# Nanobody substitutions at the surface of a TfoX/Sxy family protein

A phenylalanine, carried on a loop beside methionine and tyrosine residues of nearby strands, distinguished the site on this bacterial TfoX/Sxy family protein. All structures were modelled, so every effect on binding described here is a prediction rather than a measurement.

Target sequence: MNDLLAGLPALTHRRMFGAYGLYSAGRFFAIIDDGTLYLKADEALKEEFKEAGSIVFSYPMKDGEVATLNYWSLPEEALEDHELAKVWALKSIAIANPPKKR

Starting nanobody sequence: QVQLQESGGGLVQAGGSLRLSCAASGTDFRIGVMGWYRQAPGKERELVASIASDGSTNYADSVKGRFTISRDNAKNTVYLQMNSLKPEDTAVYYCAVLVIDLSADRDLNMYWGQGTQVTVSS

Here is the predicted structure of the unmutated complex.
């Protein structure tokens, strides 16, 4: 995924156990889990993801419940299109919260 | 906000055992994954073991068969039983938790403990 998103401003990553969190200038905007890139969305951006066929990131909870997070898979047409992938990623970076204390 | 309280480190002879524990406290959070990383002098921090809320575990190859991770979800506490310790296990061990925020933001946060020293003498 580093090659697909090359050129984003101040791109960094951190391991989050079995997944990776992606940051641009300290803004957490994406998750890579099991080879799939999920991008952060607000209410407006998620409708664009839905129209593009994206799926929401889901976390299996205890007892079969599933929690969804506001991260949506990169649209399939962008998987081998660097410029389109950057367009989606920049939208997610724009809505990502500023860095928070941890 | 999540606060982590680590305990259980120390000095032990090779072949010995130690048990680490880490209790997470705070308000309005769900803990998805808990585990330990370790960092020896001059080396990068590495994952040692993790355990998800459904009980799924993961171990570094270097500790498989010797270390056992478990968690008590009612107490939000994770344990690392370290058996057959080797001098190579000497490191600062850091508790880590991945918190799932189910509010309107529906986001992820990772929190770290301050670390506890484990020293294994030959």
């Amino acid at each position: 995924m580093n090659d697909l998103l090359a050129g984003l401003p101040a791109l960094t990553h951190r391991r989050m156990f079995g997944a990776y969190g992606l940051y641009s200038a300290g803004r957490f905007f994406a998750i890579i889990d099991d080879g799939t890139l999920y991008l952060k969305a607000d209410e407006a951006l998620k409708e664009e993801f839905k129209e593009a066929g994206s799926i929401v990131f889901s976390y299996p909870m205890k007892d079969g419940e599933v929690a969804t997070l506001n991260y949506w898979s990169l649209p399939e047409e962008a998987l081998e299109d660097h410029e389109l992938a950057k367009v989606w990623a920049l939208k997610s970076i724009a809505i990502a919260n500023p860095p928070k204390k941890r | 906000q999540v606060q982590l309280q680590e305990s259980g480190g120390g000095l032990v002879q090779a072949g010995g055992s130690l048990r680490l524990s880490c209790a997470a406290s705070g308000t309005d959070f769900r803990i998805g994954v808990m585990g330990w990383y370790r960092q020896a002098p001059g080396k990068e921090r590495e994952l040692v073991a993790s355990i998800a809320s459904d009980g799924s575990t993961n171990y570094a190859d270097s500790v498989k068969g010797r270390f056992t991770i478990s968690r008590d979800n009612a107490k939000n506490t994770v344990y690392l039983q370290m058996n057959s310790l080797k001098p190579e296990d000497t490191a600062v061990y850091y508790c880590a938790v991945l918190v799932i925020d189910l509010s309107a933001d529906r986001d992820l946060n990772m929190y770290w403990g301050q670390g506890t020293q484990v020293t294994v003498s030959s």

Numbering ran sequentially along each chain, without an antibody scheme. Initially, the binder's Val33, Tyr37, Leu47, Ser50, Ala96, Leu98 and Met110 surrounded target Phe17, while its CDR3 loop also reached target Met16, Lys40 and residues 68 to 71. Each design was built on, and compared with, the best so far, termed the current lead.

## Design 1: p.Gly32Ile

The CDR1 substitution p.Gly32Ile was predicted to make the binder bind better. Glycine had offered target Tyr59 a backbone hydrogen bond, whereas isoleucine packed against it, plausibly burying more nonpolar surface. CDR3 lost hydrogen bonds to target Thr68 and Asn70 but gained packing on Phe28 and Leu69. This design became the current lead.

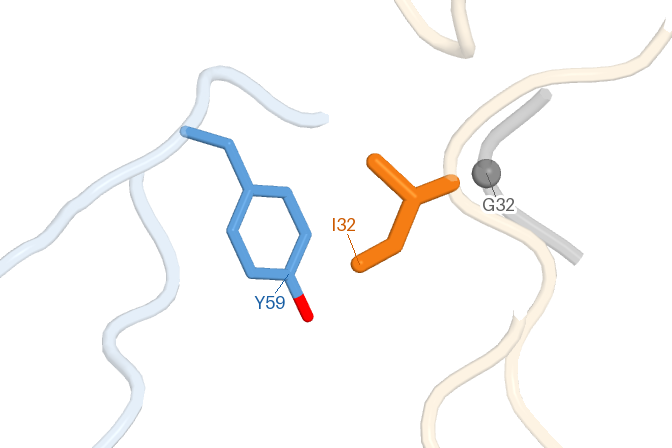
Binder p.Gly32Ile beside target Tyr59, with the old side chain gray, the new one orange and target residues blue. Dashes in these pictures mark polar contacts in a single prediction; the text counts only contacts that most of the models share.

## Design 2: p.Val33Ile

With p.Val33Ile in CDR1, predicted affinity stayed about level with the current lead. The larger side chain still packed on target Phe17, but binder Ala96 lost contact with that ring and binder Arg30 with target Met61, perhaps cancelling any benefit. The lead was unchanged.

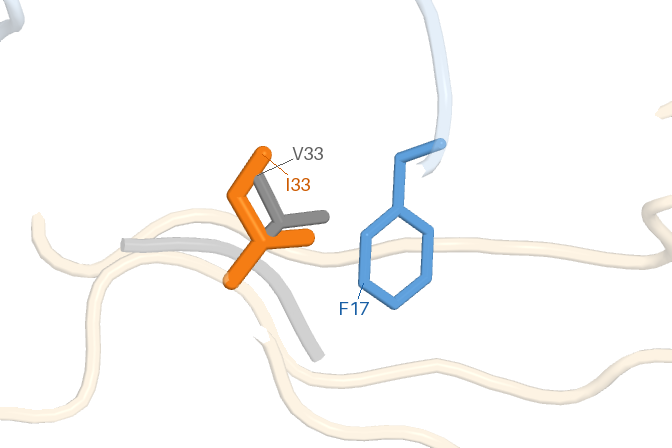
Binder p.Val33Ile beside target Phe17.

## Design 3: p.Arg30Tyr, p.Asp54Gln and p.Asp105Ser

The variant carrying p.Arg30Tyr, p.Asp54Gln and p.Asp105Ser ranked below the current lead for predicted binding. Tyr30 kept arginine's packing on target Tyr59 and Met61 but exchanged a hydrogen bond to Tyr59 for one to the Lys62 backbone. Binder position 54 still rested on target Pro60, and 105 still grazed Asn97. No single cause was isolated.

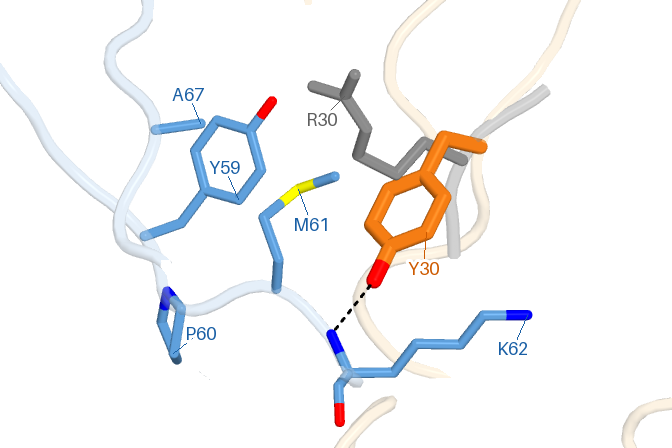
Binder p.Arg30Tyr near target Tyr59, Met61 and Lys62.

## Design 4: p.Val33Lys and p.Met110Glu

Together, p.Val33Lys and p.Met110Glu weakened predicted binding. Lys33 kept contact with target Phe17 and added a hydrogen bond to its backbone. In CDR3, Glu110 formed a salt bridge with target Arg14 but gave up methionine's packing on Met16 and Phe17. The polar gains apparently did not repay placing charges around this hydrophobic patch.

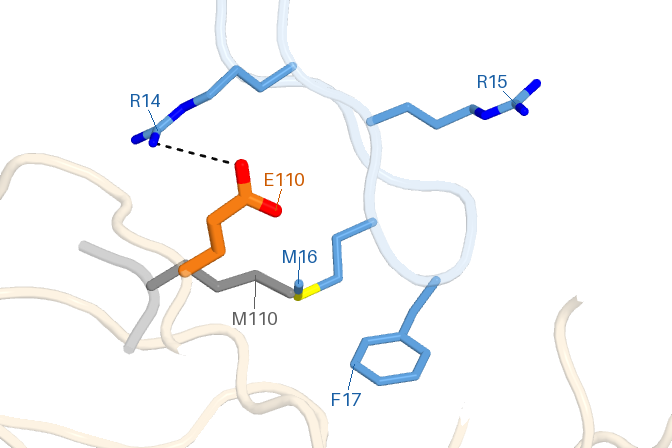
Binder p.Met110Glu near target Arg14, Met16 and Phe17.

## Design 5: p.Val33Leu, p.Ala96Ser and p.Val97Pro

With p.Val33Leu, p.Ala96Ser and p.Val97Pro, predicted affinity sank far below the current lead, and no reliable complex emerged. Binder Val33 and Ala96 had packed on target Phe17, which Val97 only brushed. Proline, lacking a backbone amide hydrogen, may have disturbed the base of CDR3, although its effect was not separable.

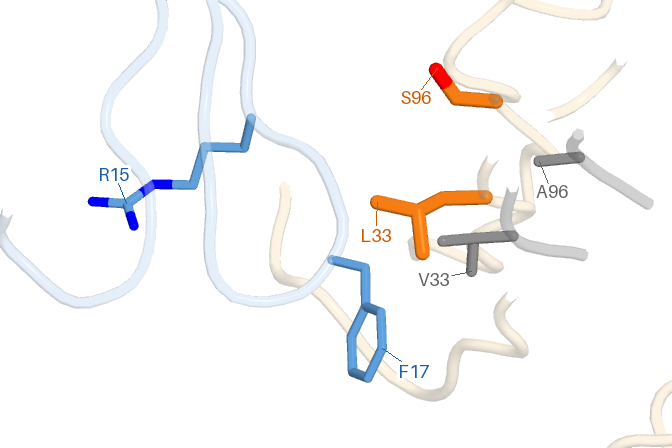
Binder p.Val33Leu and p.Ala96Ser near target Arg15 and Phe17.

## Design 6: p.Leu108Asn

Against the current lead, p.Leu108Asn ranked far lower for predicted binding and could not be placed confidently on the target. This CDR3 leucine had nestled among target Met16, Phe28, Ile31 and Leu69. A polar amide is costly to bury in such surroundings, and this lone substitution suggested that Leu108 was a hydrophobic anchor.

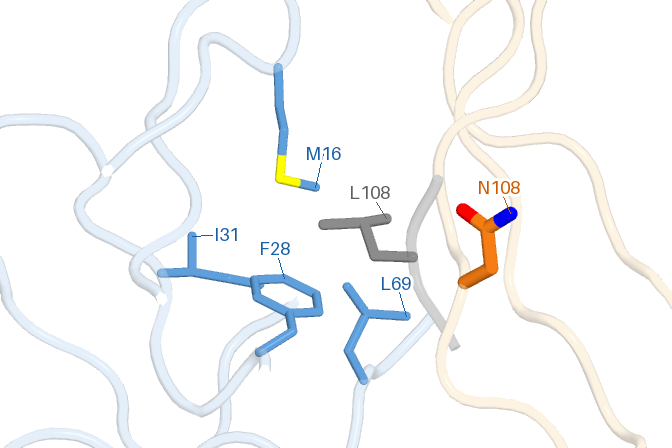
Binder p.Leu108Asn among target Met16, Phe28, Ile31 and Leu69.

## Design 7: p.Ala96Tyr and p.Asp105Asn

Combining p.Ala96Tyr and p.Asp105Asn made predicted binding far worse, leaving the binder's position uncertain. Ala96 had lain against target Phe17, whereas Asp105 scarcely reached target Asn97. Crowding by the bulky tyrosine seemed the likelier, though unproven, cause.

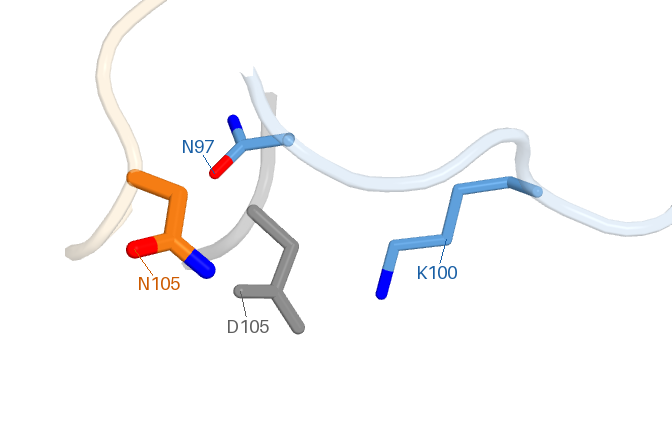
Binder p.Asp105Asn near target Asn97 and Lys100, with the variant superimposed on the earlier design's pose.

## Design 8: p.Ile32Val, p.Ser53Lys and p.Asp54His

With p.Ile32Val, p.Ser53Lys and p.Asp54His, expected affinity fell far below the current lead. Val32 and His54 preserved packing on target Tyr59 and Pro60, respectively. In CDR2, Lys53 lost serine's hydrogen bond to the Pro60 backbone and found no lasting partner. That loss may have contributed, but hardly explained so large a decline.

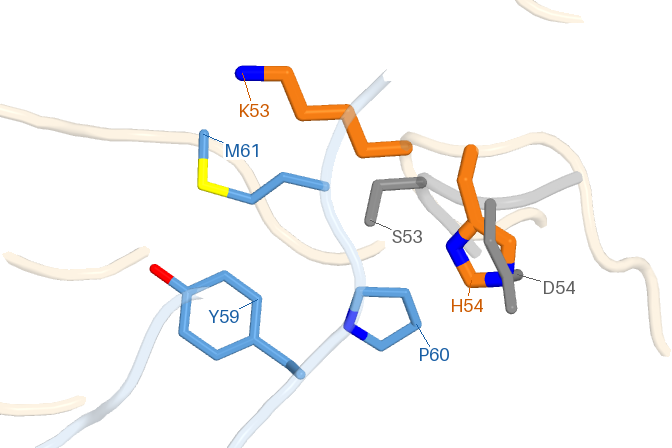
Binder p.Asp54His and p.Ser53Lys near target Tyr59, Pro60 and Met61.

## Design 9: p.Asp28Asn, p.Ile32Ala and p.Asp54Ser

The combination of p.Asp28Asn, p.Ile32Ala and p.Asp54Ser ranked about equally with the current lead for predicted binding, and was not adopted. Binder position 28 remained without a steady contact, Ala32 still packed on target Tyr59, and Ser54 merely skimmed Pro60 and its neighbours. Binder Arg30 gained a salt bridge to target Glu65 and binder Ser53 packed on Met61, possibly compensating for the smaller side chains.

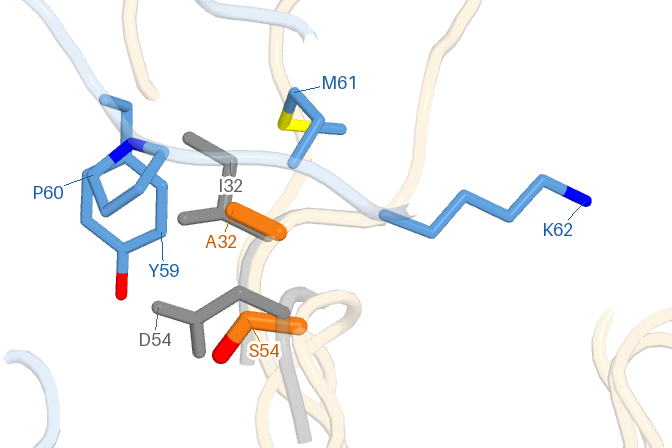
Binder p.Asp54Ser and p.Ile32Ala near target Tyr59, Pro60, Met61 and Lys62.

## Design 10: p.Ser103Val and p.Asp107Ile

The CDR3 pair p.Ser103Val and p.Asp107Ile improved predicted binding. Ile107 abandoned aspartate's salt bridge to target Lys40 and hydrogen bond to Tyr71, packing instead on Phe28, while the backbone of binder Asp105 bonded to Lys40. Neither residue at binder position 103 held a steady contact, so nonpolar burial at 107 was the more plausible explanation. Both substitutions entered the current lead.

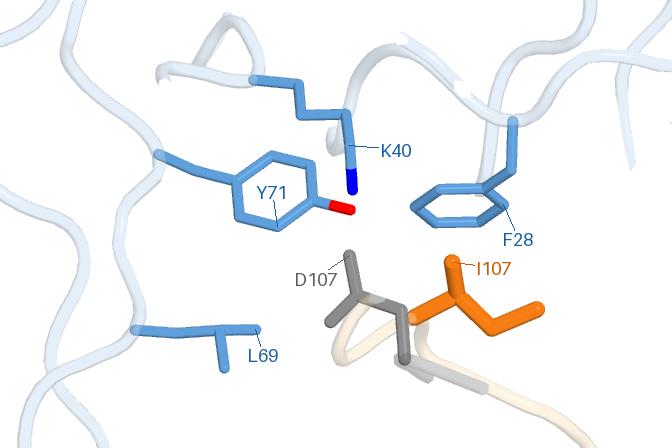
Binder p.Asp107Ile near target Phe28, Lys40 and Tyr71.

## Design 11: p.Val33Pro and p.Leu98Ile

With p.Val33Pro and p.Leu98Ile, predicted affinity dropped far below the current lead, without a dependable binding orientation. Both original residues had packed on target Phe17, and Leu98 also on Met16. Proline's backbone constraint or isoleucine's earlier branching could have spoiled this fit despite their nonpolar character.

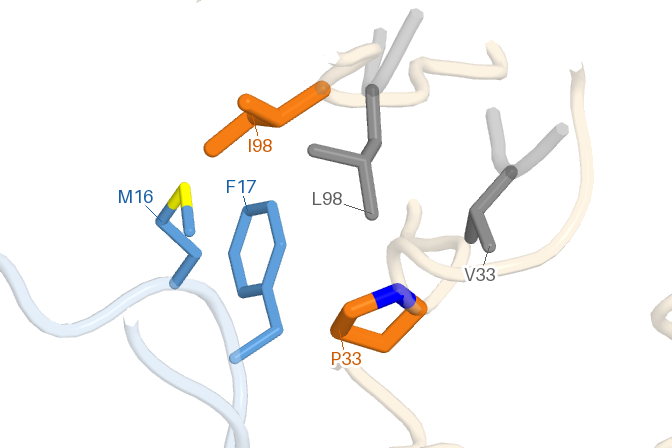
Binder p.Leu98Ile and p.Val33Pro beside target Met16 and Phe17.

## Design 12: p.Ser53Met and p.Met110Tyr

The p.Ser53Met and p.Met110Tyr variant ranked far below the current lead for predicted binding and yielded no convincing complex. Binder Ser53 had touched target Met61, and binder Met110 had covered Met16 and Phe17. Either enlargement might have crowded the interface, and a rigid ring cannot mould itself to a surface as methionine can.

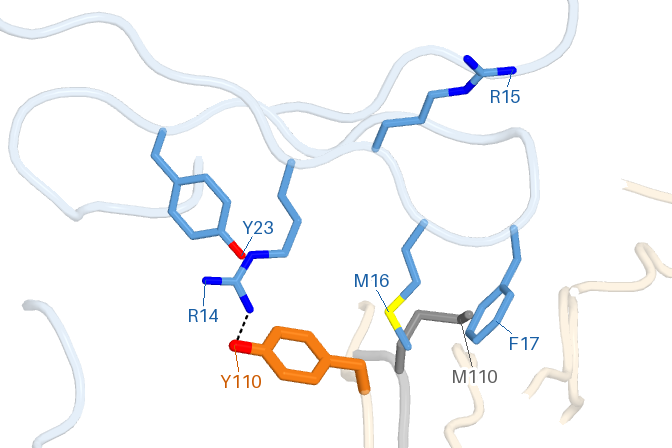
Binder p.Met110Tyr near target Arg14, Met16, Phe17 and Tyr23.

## Design 13: p.Leu98Ile and p.Ile100Phe

Introducing p.Leu98Ile and p.Ile100Phe into CDR3 made expected binding far worse, with the docking unresolved. Leu98 had contacted target Met16 and Phe17, while Ile100 had bridged Tyr59 and Leu69. The recurrence of Ile98 suggested that leucine's shape mattered, although isoleucine was never tested there alone.

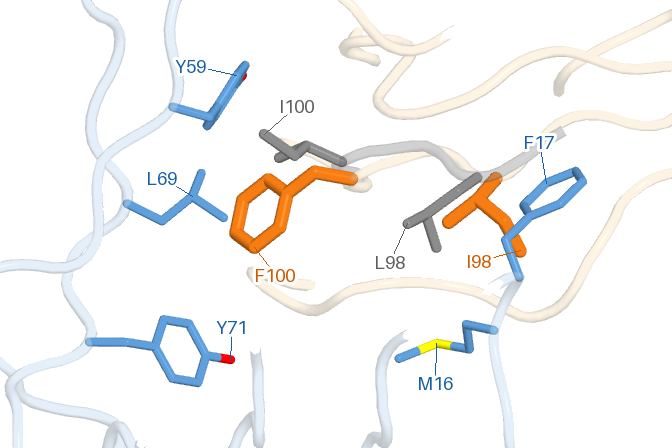
Binder p.Leu98Ile and p.Ile100Phe near target Met16, Phe17, Tyr59 and Leu69.

## Design 14: p.Val33Ile, p.Val103Ser and p.Asn109Asp

With p.Val33Ile, p.Val103Ser and p.Asn109Asp, predicted affinity rose above the current lead. Asp109 converted a hydrogen bond with target Arg14 into a salt bridge. The restored Ser103 hydrogen-bonded to target Lys100, which also paired with binder Asp101. Ile33 kept the Phe17 packing and had earlier been neutral alone, so the polar contacts with these basic residues probably mattered more. All three substitutions were carried forward.

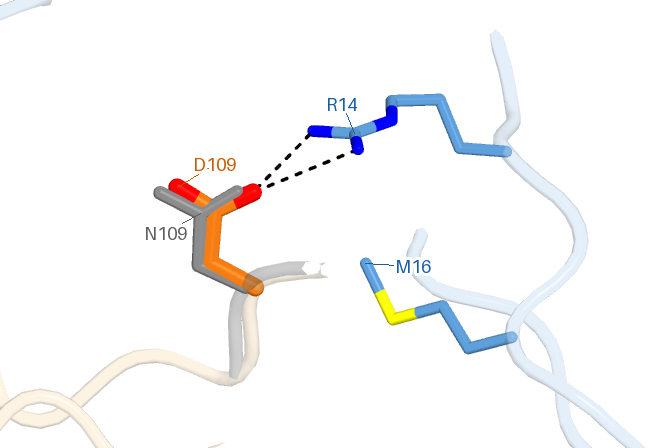
Binder p.Asn109Asp near target Arg14 and Met16.

## Design 15: p.Ala96Glu, p.Leu98Phe and p.Ile107Ser

The variant with p.Ala96Glu, p.Leu98Phe and p.Ile107Ser ranked far below the current lead for predicted binding, and its placement was unreliable. The original residues had respectively grazed target Phe17, packed on Met16 and Phe17, and rested on Phe28. Buried charge, excess bulk and lost hydrophobic contact were all possible causes.

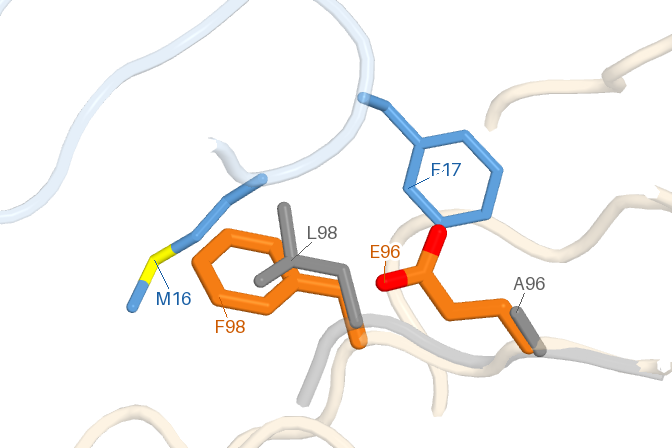
Binder p.Leu98Phe and p.Ala96Glu near target Met16 and Phe17, with the variant superimposed on the earlier design's pose.

## Design 16: p.Ser50Thr

Alone, p.Ser50Thr in CDR2 made predicted binding far worse. Threonine packed on target Phe17 as serine had, and binder Leu108 gained contact with target Leu69, so the contacts did not explain the result. There may have been little room for an added methyl group.

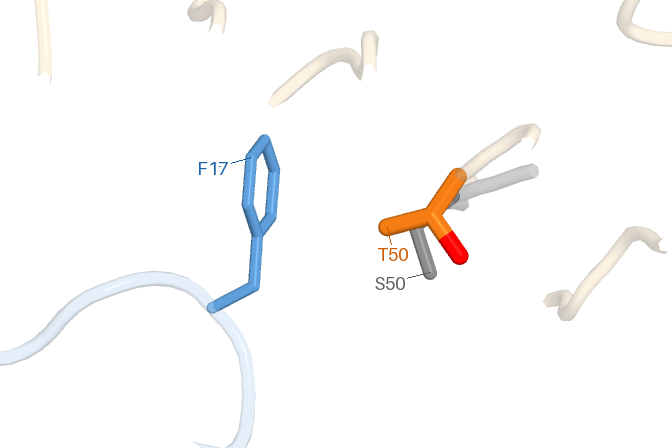
Binder p.Ser50Thr beside target Phe17.

## Design 17: p.Arg30Tyr and p.Ala104Pro

With p.Arg30Tyr and p.Ala104Pro, expected affinity slipped below the current lead. Tyr30 packed on target Tyr59 and Met61 but lacked arginine's hydrogen bond to Tyr59, while Pro104 lost alanine's marginal contact with target Asn97. Both Tyr30 designs had lost that bond, which suggested, without isolating, a role for it.

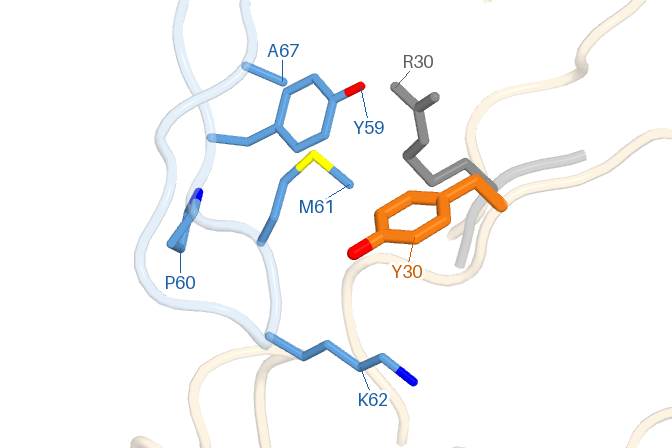
Binder p.Arg30Tyr near target Tyr59, Pro60 and Met61.

## Design 18: p.Ile100Leu and p.Ile107Tyr

The p.Ile100Leu and p.Ile107Tyr variant ranked far below the current lead for predicted binding. Leu100 retained target Leu69 but lost Tyr59, on which binder Arg30 also stopped packing. Tyr107 kept target Phe28 and reached Lys100, and binder Asp105 gained a salt bridge to Lys40. These additions apparently could not offset the exposure of Tyr59, though either substitution could have been responsible.

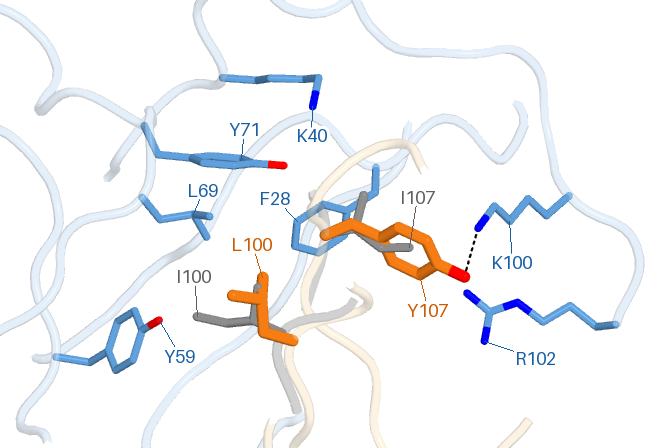
Binder p.Ile107Tyr and p.Ile100Leu near target Phe28, Tyr59, Leu69 and Lys100.

## The resulting binder

Design 14 was the best overall, with a confidently modelled interface and far better predicted binding than the start. It differed by p.Gly32Ile, p.Val33Ile, p.Asp107Ile and p.Asn109Asp.

Final nanobody sequence: QVQLQESGGGLVQAGGSLRLSCAASGTDFRIIIMGWYRQAPGKERELVASIASDGSTNYADSVKGRFTISRDNAKNTVYLQMNSLKPEDTAVYYCAVLVIDLSADRILDMYWGQGTQVTVSS

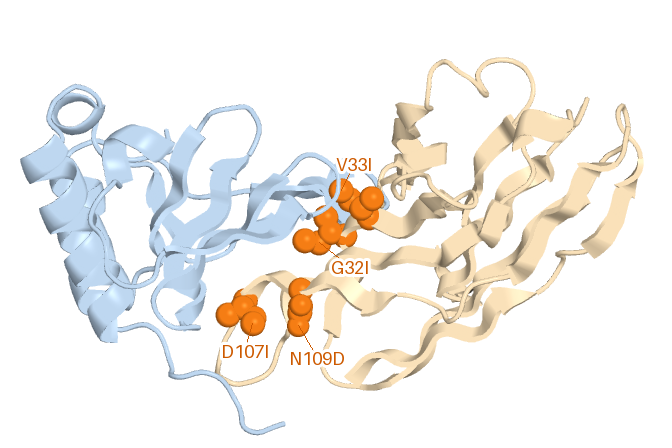
The final complex, with the target pale blue, the binder pale orange and side chains differing from the start as orange spheres.

## What the predictions favored

The predictions favored a close, largely nonpolar fit around target Met16 and Phe17, supplied by binder Leu98, Met110, Tyr37, Leu47, a small serine at 50 and valine or isoleucine at 33. Binder Leu108 appeared to anchor the adjoining patch, with Ile107 covering target Phe28. Target Tyr59 suited nonpolar packing from binder positions 32 and 100 and a hydrogen bond from Arg30. At the margins, binder Asp109 complemented target Arg14, while Asp101, Ser103 and Asp105 engaged target Lys100.

The models argued against a polar residue at 108 and even slight enlargement at 50. Less certainly, because they came in combinations, they disfavored charges, prolines or new aromatic rings around target Phe17, and reshaping binder Leu98 or Ile100.